Client: The target is the bacterial hydroxyphenylacetyl-CoA thioesterase PaaI: MYADDLASQKAGITVDGVGPGRATARMTVTETMINGHAICHGGYVFLLADSAFAFACNTYGAPTVAQACDIVFVRPARLGERLVATAVERGRHGRSGIYDVTVTCGDDVIAEFRGRSRVLNPRAD

The starting nanobody, numbered sequentially like the target: QLQLVESGGGLVQAGGSMRLSCAASRNIVFYLMGWHRQAPGKQRELVAKILLPLTEYADSVKGRFTISRDNTKNTVYLQMNSLKVEDTAVYYCAAFHVLTGPFYWGQGTQVTVSS

Here is the predicted structure of the unmutated complex.
């Protein structure tokens, strides 16, 4: 049975620091996330960044979805590392928004992410 | 998938108070949660919404209604004070998963405010 809303919860992602256009998400790299060299799969780093982005872009009250995202992986995350994703708004125009998310471990940058958001209109049909 | 069950509705005198609850079948941390209402013959309207600590309210209920959440119980509340006859409606809990969508709705609970 497929549970469509559990991915971030199973990864242990927590979210805080939520305010207008901003959010922080946190994740510790666990044994279920790594390969045989103790390196975290980039998909988990992306999920962490995307989680911070999703909260940040929804802080203005209108339901908002990701339209496009890109990520640059700066260095591998490794077993036991505590990752922090910090999302900040760069701008909003009409129904569109741009948010930057930096994923860090201590002073190290793990990844840089940009999300492009789109506010949903209420269904008319 | 996500199931929402409202409770706490009923009959109350104008000026009174009532608390609605919305129990979710799963963790609600990643959801923009809200209360909507529909009076007879009218369109459903937003009452309040909450994303973690951030809240928003319809102008007609500001200062009288408070939305809150308890993530350990997967429950969202609507505290309604200083109730007016025009608050009479079916109140619906709604949820929007910020990562995946779509919207989920409860079955509603009736609130009737008598003069």

Consultant: Every structure and binding outcome discussed here is computed rather than measured.

Client: What do the binder changes F30I and F96W do to affinity for the target?

Consultant: They sharply reduce predicted affinity. In the parent sequence, binder Phe30 lies against target Ser8, Ile13, Val15, Ser51 and Phe55, and binder Phe96 against target Pro63, Thr64, Val65 and Leu120. The variant cannot be placed reliably. Isoleucine may underfill one site, or tryptophan crowd the other.

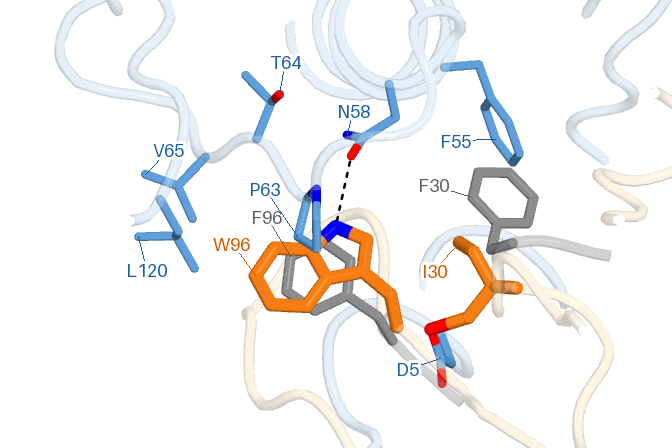
F30I and F96W near target Phe55, Pro63, Val65 and Leu120, with old side chains gray, new ones orange and target residues blue. Throughout, dashed lines are the polar contacts of just the one model drawn; the description keeps to bonds found in a majority of the models.

Client: Do V29F and H97R raise, lower or preserve binding?

Consultant: They lower predicted binding greatly. Binder Val29 only grazes target Phe55, while binder His97 rests on target Asp5. Arginine might seem a natural partner for that acid, but with both larger side chains present, no dependable complex emerges.

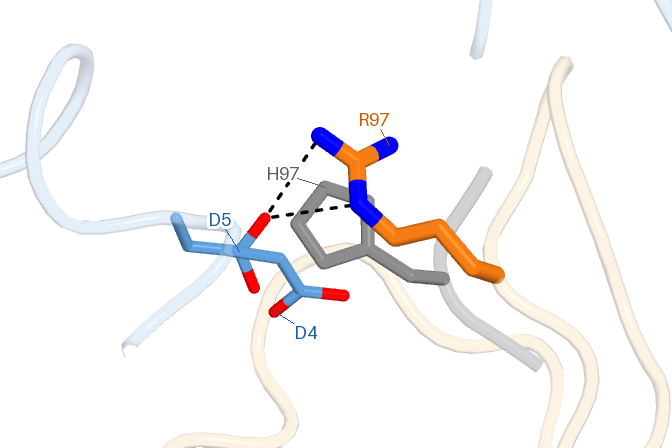
H97R beside target Asp4 and Asp5.

Client: Tighter or looser after R26K and V98T?

Consultant: Much looser in the prediction, with no trustworthy placement. Binder Arg26 originally forms a salt bridge with target Asp5, and binder Val98 sits against target Ala54, Phe55 and Asn58. Lysine's shorter reach could matter, as could threonine's hydroxyl on a largely nonpolar patch.

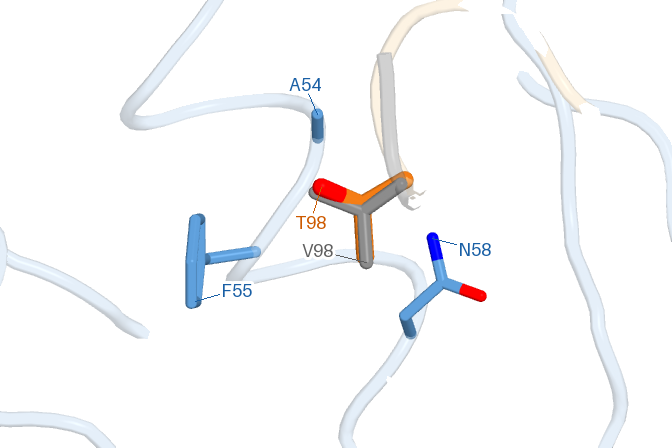
V98T with target Ala54, Phe55 and Asn58.

Client: Predict the effect of L52I and F96Y on complex formation.

Consultant: It is predicted to be disfavoured. Binder Leu52 covers target Val15, Val18 and Phe55, whereas isoleucine only skims Val18, which binder Leu54 also loses. Binder Tyr96 gains a hydrogen bond to the target's Thr64 backbone but gives up its Val65. The lost packing may outweigh the new bond.

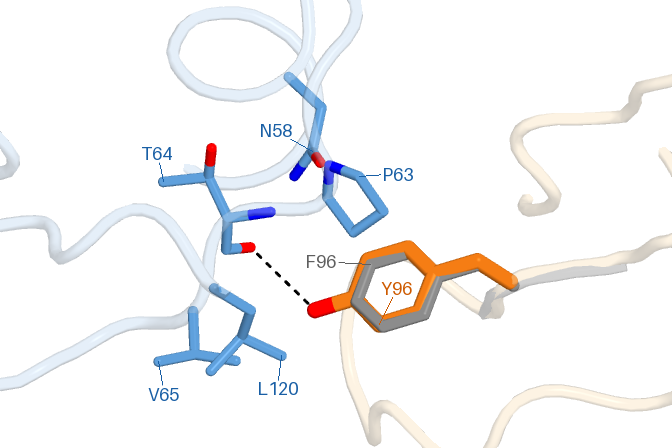
F96Y among target Pro63, Thr64, Val65 and Leu120.

Client: What happens to affinity with L54N and H97N?

Consultant: It is expected to fall steeply. Binder Leu54 lies on target Val18, Gly19 and Thr59, but asparagine hardly engages them, and binder Asn97 lets go of target Asp5. Binder Phe30 and Leu51 also lose contacts, suggesting that the disturbance spreads.

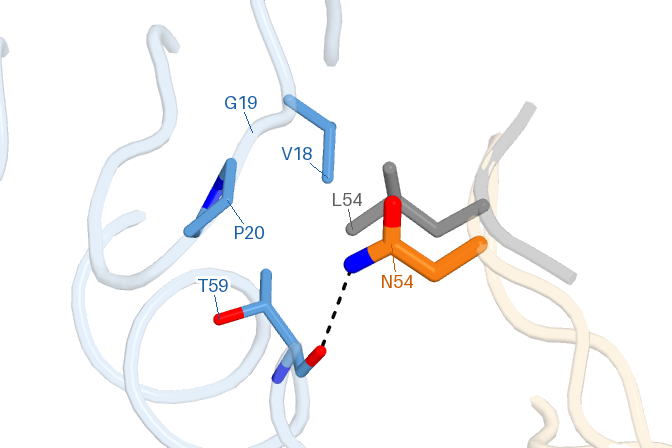
L54N near target Val18, Gly19 and Thr59.

Client: Is binding raised, lowered or preserved by F96H and Y104E?

Consultant: Greatly lowered, as modelled. Binder His96 hydrogen-bonds to target Asn58 and the Thr64 backbone, but lacks phenylalanine's contacts with target Val65 and Leu120. Binder position 104 has no stable partner before or after. Lost nonpolar contact is a plausible cause, though the added charge may contribute.

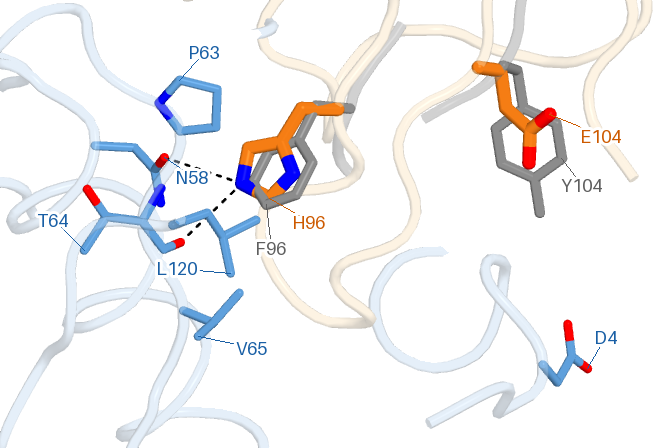
F96H and Y104E with target Asn58, Thr64, Val65 and Leu120.

Client: Tighter or looser with N27Y and L99F?

Consultant: Far looser, by prediction. In the parent sequence, binder Asn27 meets target Gln9, and binder Leu99 fits against the target helix at Asp50 and Ala54. Either ring may be too bulky, but the variant's position is too uncertain to tell.

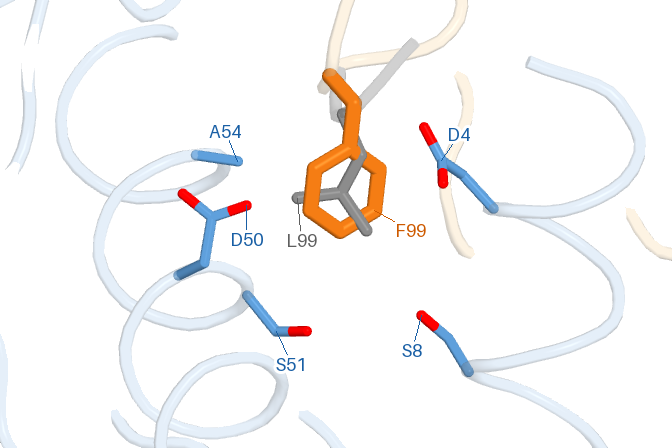
L99F beside target Asp50, Ser51 and Ala54.

Client: How should R26K and F30N affect complex formation?

Consultant: It is predicted to be disfavoured. Binder Lys26 loses the salt bridge to target Asp5, and binder Asn30 keeps only target Phe55 from phenylalanine's broad patch. Binder Leu99 also leaves target Asp50. New contacts from binder Leu32 and Leu54 apparently do not compensate.

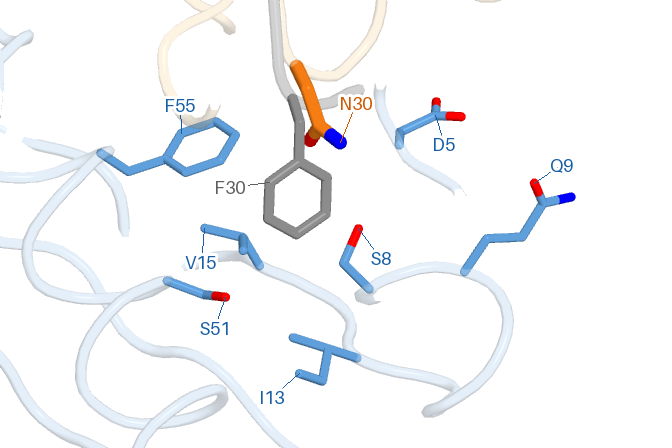
F30N among target Ser8, Ile13, Val15, Ser51 and Phe55.

Client: What do V98I and Y104D do to affinity?

Consultant: They leave predicted affinity about the same, so the parent sequence stays. Like valine, binder Ile98 contacts target Ala54, Phe55 and Asn58, suggesting room for a slightly larger nonpolar group. Binder position 104 remains unengaged, and binder Leu51 loses target Thr59 without evident net cost.

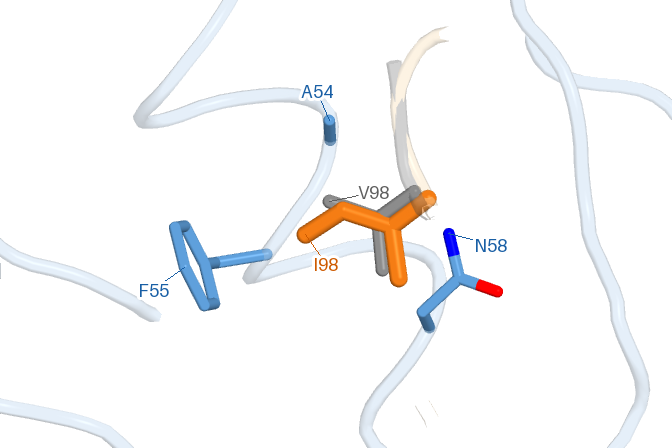
V98I with target Ala54, Phe55 and Asn58.

Client: Does E56F raise, lower or preserve binding?

Consultant: It raises predicted binding and joins the parent sequence. Binder Glu56 only brushes target Tyr60 and Gly61, while phenylalanine settles against both and target Thr59. A ring probably covers this loop better than a carboxylate that prefers water. The gain comes despite binder Phe30 losing target Ser51.

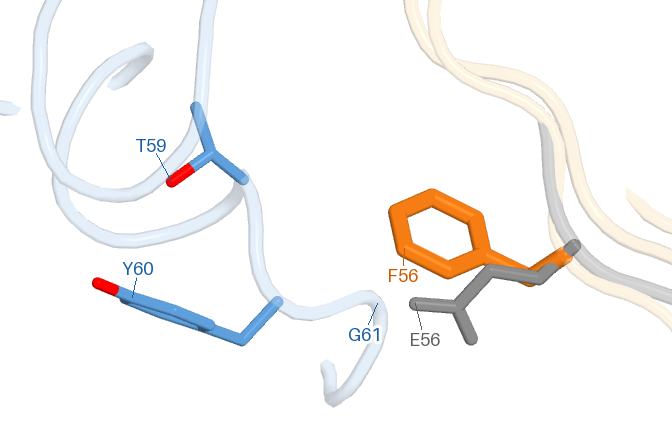
E56F beside target Thr59, Tyr60 and Gly61.

Client: Tighter or looser after N27Y and L32N?

Consultant: Predicted to be much looser, with no reliable bound arrangement. In the parent sequence, binder Asn27 now just grazes target Gln9, and binder Leu32 rests on target Pro63. Asparagine may suit proline's nonpolar ring poorly, but N27Y also appears in an earlier steep loss and could be responsible.

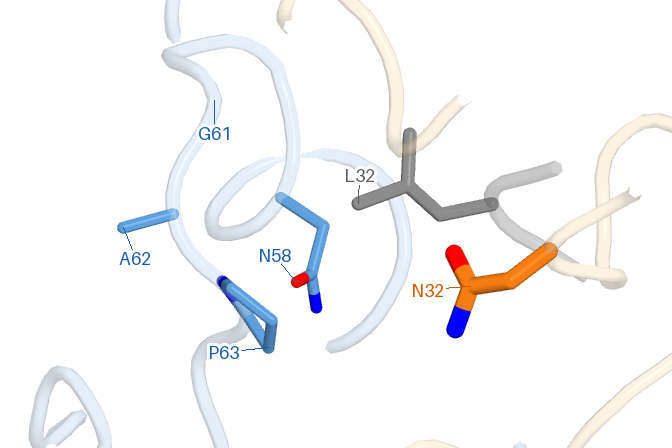
L32N near target Gly61, Ala62 and Pro63.

Client: Predict complex formation with F56Y and L99H.

Consultant: It is expected to be disfavoured. Binder Tyr56 keeps the loop contacts and adds a hydrogen bond to the target's Thr59 backbone. Binder His99 hydrogen-bonds to target Asp50 and Ser51 but loses Ala54. These bonds may not repay the cost of taking polar groups out of water.

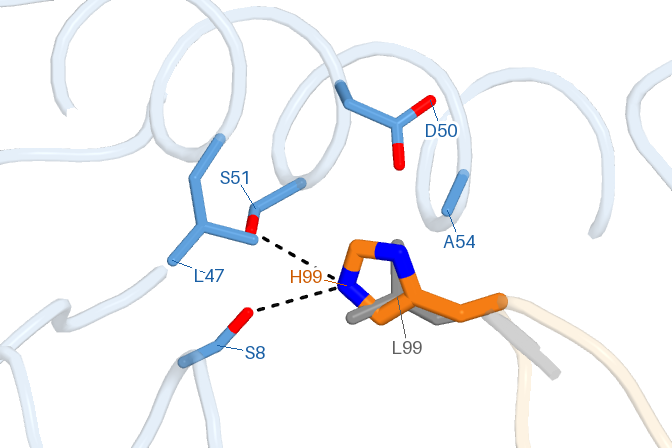
L99H with target Asp50, Ser51 and Ala54.

Client: What do P53D and F103V do to affinity?

Consultant: They raise computed affinity, and both are carried forward. Binder Asp53 touches target Val18 more lightly than proline does. Binder Val103 keeps phenylalanine's contact with target Asp125 but loses Pro63. The contacts do not explain the gain, and neither change can be credited alone.

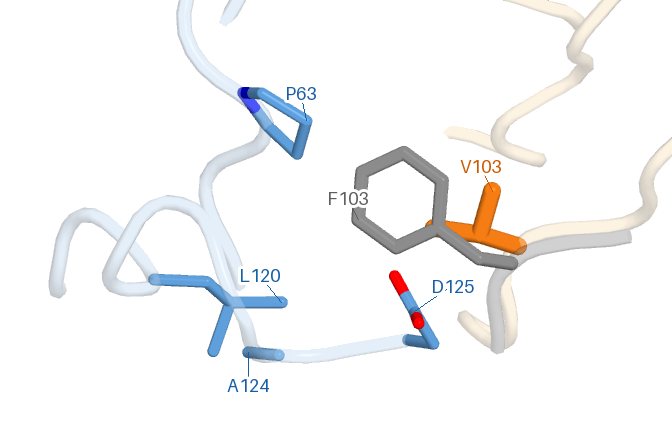
F103V near target Pro63 and Asp125.

Client: Do F96L and Y104F raise, lower or preserve binding?

Consultant: They lower it greatly in the prediction. Binder Leu96 retains target Pro63 but no longer reaches Thr64, Val65 or Leu120, while binder position 104 still makes no lasting contact. This suggests that the site needs phenylalanine's size and shape as well as its nonpolar character.

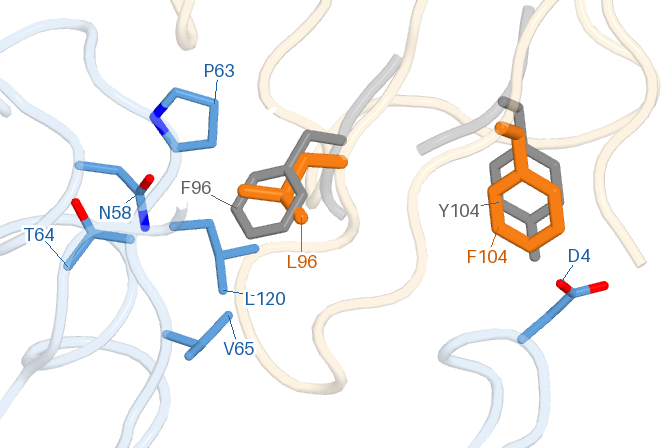
F96L and Y104F with target Pro63, Thr64, Val65 and Leu120.

Client: Tighter or looser with D53N and V103E?

Consultant: Neither, really, as modelled, so neither change is kept. Binder position 53 still skims target Val18. Binder Glu103 trades contact with target Asp125 for a salt bridge to target Arg123, with no apparent net benefit.

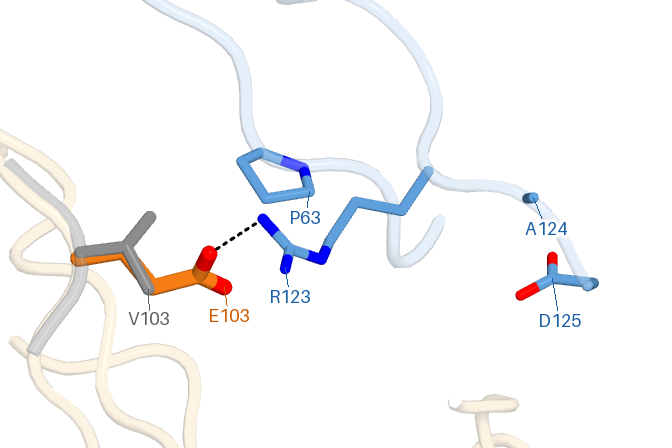
V103E beside target Arg123 and Asp125.

Client: What is the outlook for complex formation with V29T and F56Y?

Consultant: It is predicted to be disfavoured. Binder Thr29, like valine, scarcely meets target Phe55. Binder Tyr56 again bonds to the target's Thr59 backbone, but its packing narrows to target Tyr60. Both variants containing F56Y fall behind, which casts suspicion on the hydroxyl, though neither isolates it.

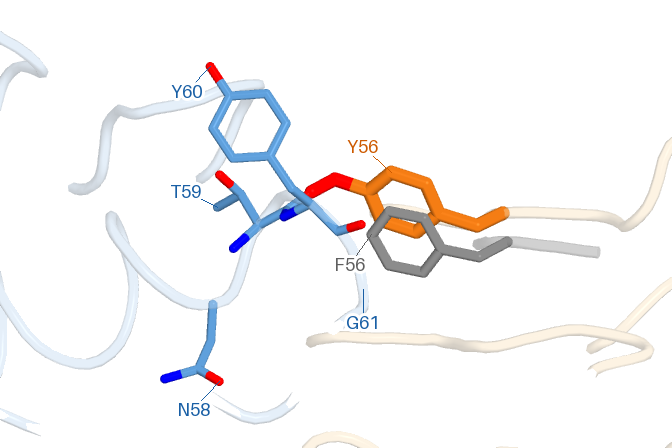
F56Y with target Thr59, Tyr60 and Gly61.

Client: How does affinity respond to K49R and P102E?

Consultant: Predicted affinity rises, and both enter the parent sequence. Binder Arg49 keeps lysine's hydrogen bond to the target's Gly61 backbone, adding contact with target Pro63 and a salt bridge to target Asp125. Arginine's longer reach and broad charged tip offer a likely explanation. Binder position 102 has no steady partner either way, but could contribute indirectly.

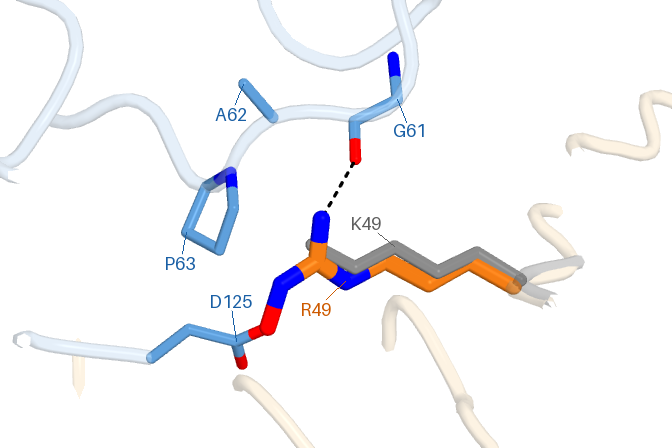
K49R among target Gly61, Pro63 and Asp125.

Client: Is binding raised, lowered or preserved by V29W and L54Q?

Consultant: Lowered, according to the prediction. Binder Trp29 reaches target Val15, where valine only grazes target Phe55. However, binder Gln54 replaces leucine's packing on target Val18, Gly19 and Thr59 with glancing contacts. As with asparagine, a polar amide seems a poor match there.

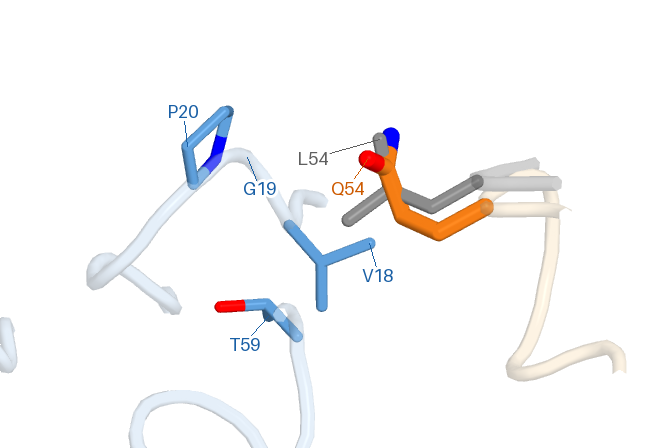
L54Q near target Val18, Gly19, Pro20 and Thr59.

Client: Tighter or looser after Y31H?

Consultant: Neither: predicted binding is about the same, and the parent sequence stands. Binder Tyr31 hydrogen-bonds to target Asp4, while histidine holds no stable contact, so that bond appears to contribute little.

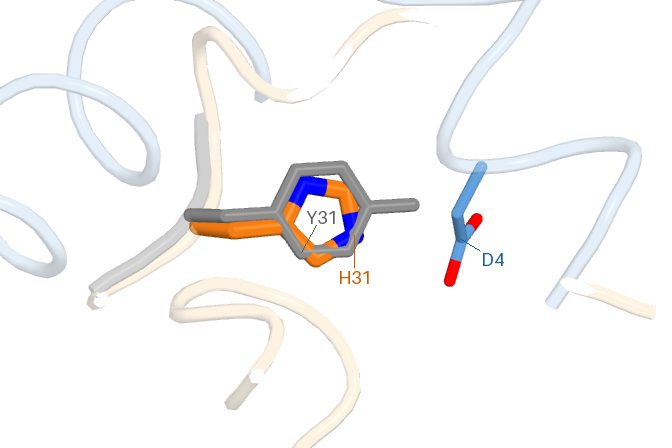
Y31H beside target Asp4.

Client: Which design is best overall?

Consultant: The one carrying K49R, P53D, E56F, P102E and F103V. It is predicted to bind far better than the start, with a confidently modelled interface.

Its sequence: QLQLVESGGGLVQAGGSMRLSCAASRNIVFYLMGWHRQAPGKQRELVARILLDLTFYADSVKGRFTISRDNTKNTVYLQMNSLKVEDTAVYYCAAFHVLTGEVYWGQGTQVTVSS

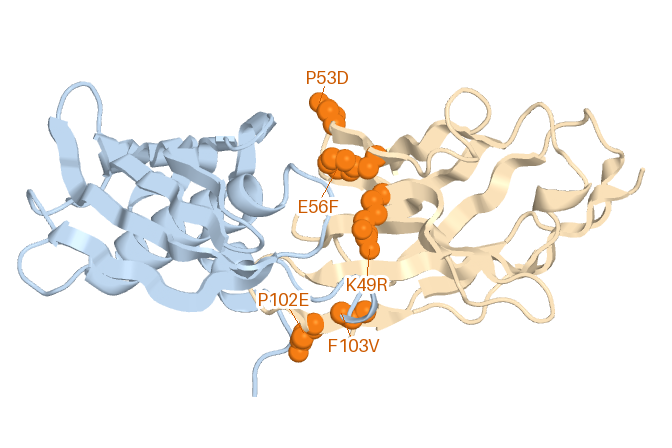
The whole final complex, with the target pale blue, the binder pale orange and side chains that differ from the start as orange spheres.

Client: What does this target want from a binder?

Consultant: The predictions favour closely fitted nonpolar side chains. The target helix around Ala54 and Phe55 is covered by binder Phe30 in CDR1, Leu51 and Leu52 in CDR2, and Val98 and Leu99 in CDR3, with isoleucine apparently tolerated at 98. Binder Leu52 and Leu54 cover the target strand at Val18.

Along the target stretch from Thr59 to Val65, they favour phenylalanine at binder positions 56 and 96, with binder Leu32 against target Pro63. Only E56F has its benefit shown in isolation. Binder Arg26 and Arg49 supply salt bridges, to target Asp4 and Asp125 respectively in the final model. The binder's Asp53, Glu102 and Val103 belong to favoured variants, although their contacts do not say why.

The predictions discourage polar replacements at the binder's packing positions, even when these add hydrogen bonds. They also argue against tryptophan, tyrosine, histidine or leucine at binder position 96, large rings at 27, 29 or 99, and arginine or asparagine in place of binder His97. Those cautions come from paired changes, so each is an inference about the individual position.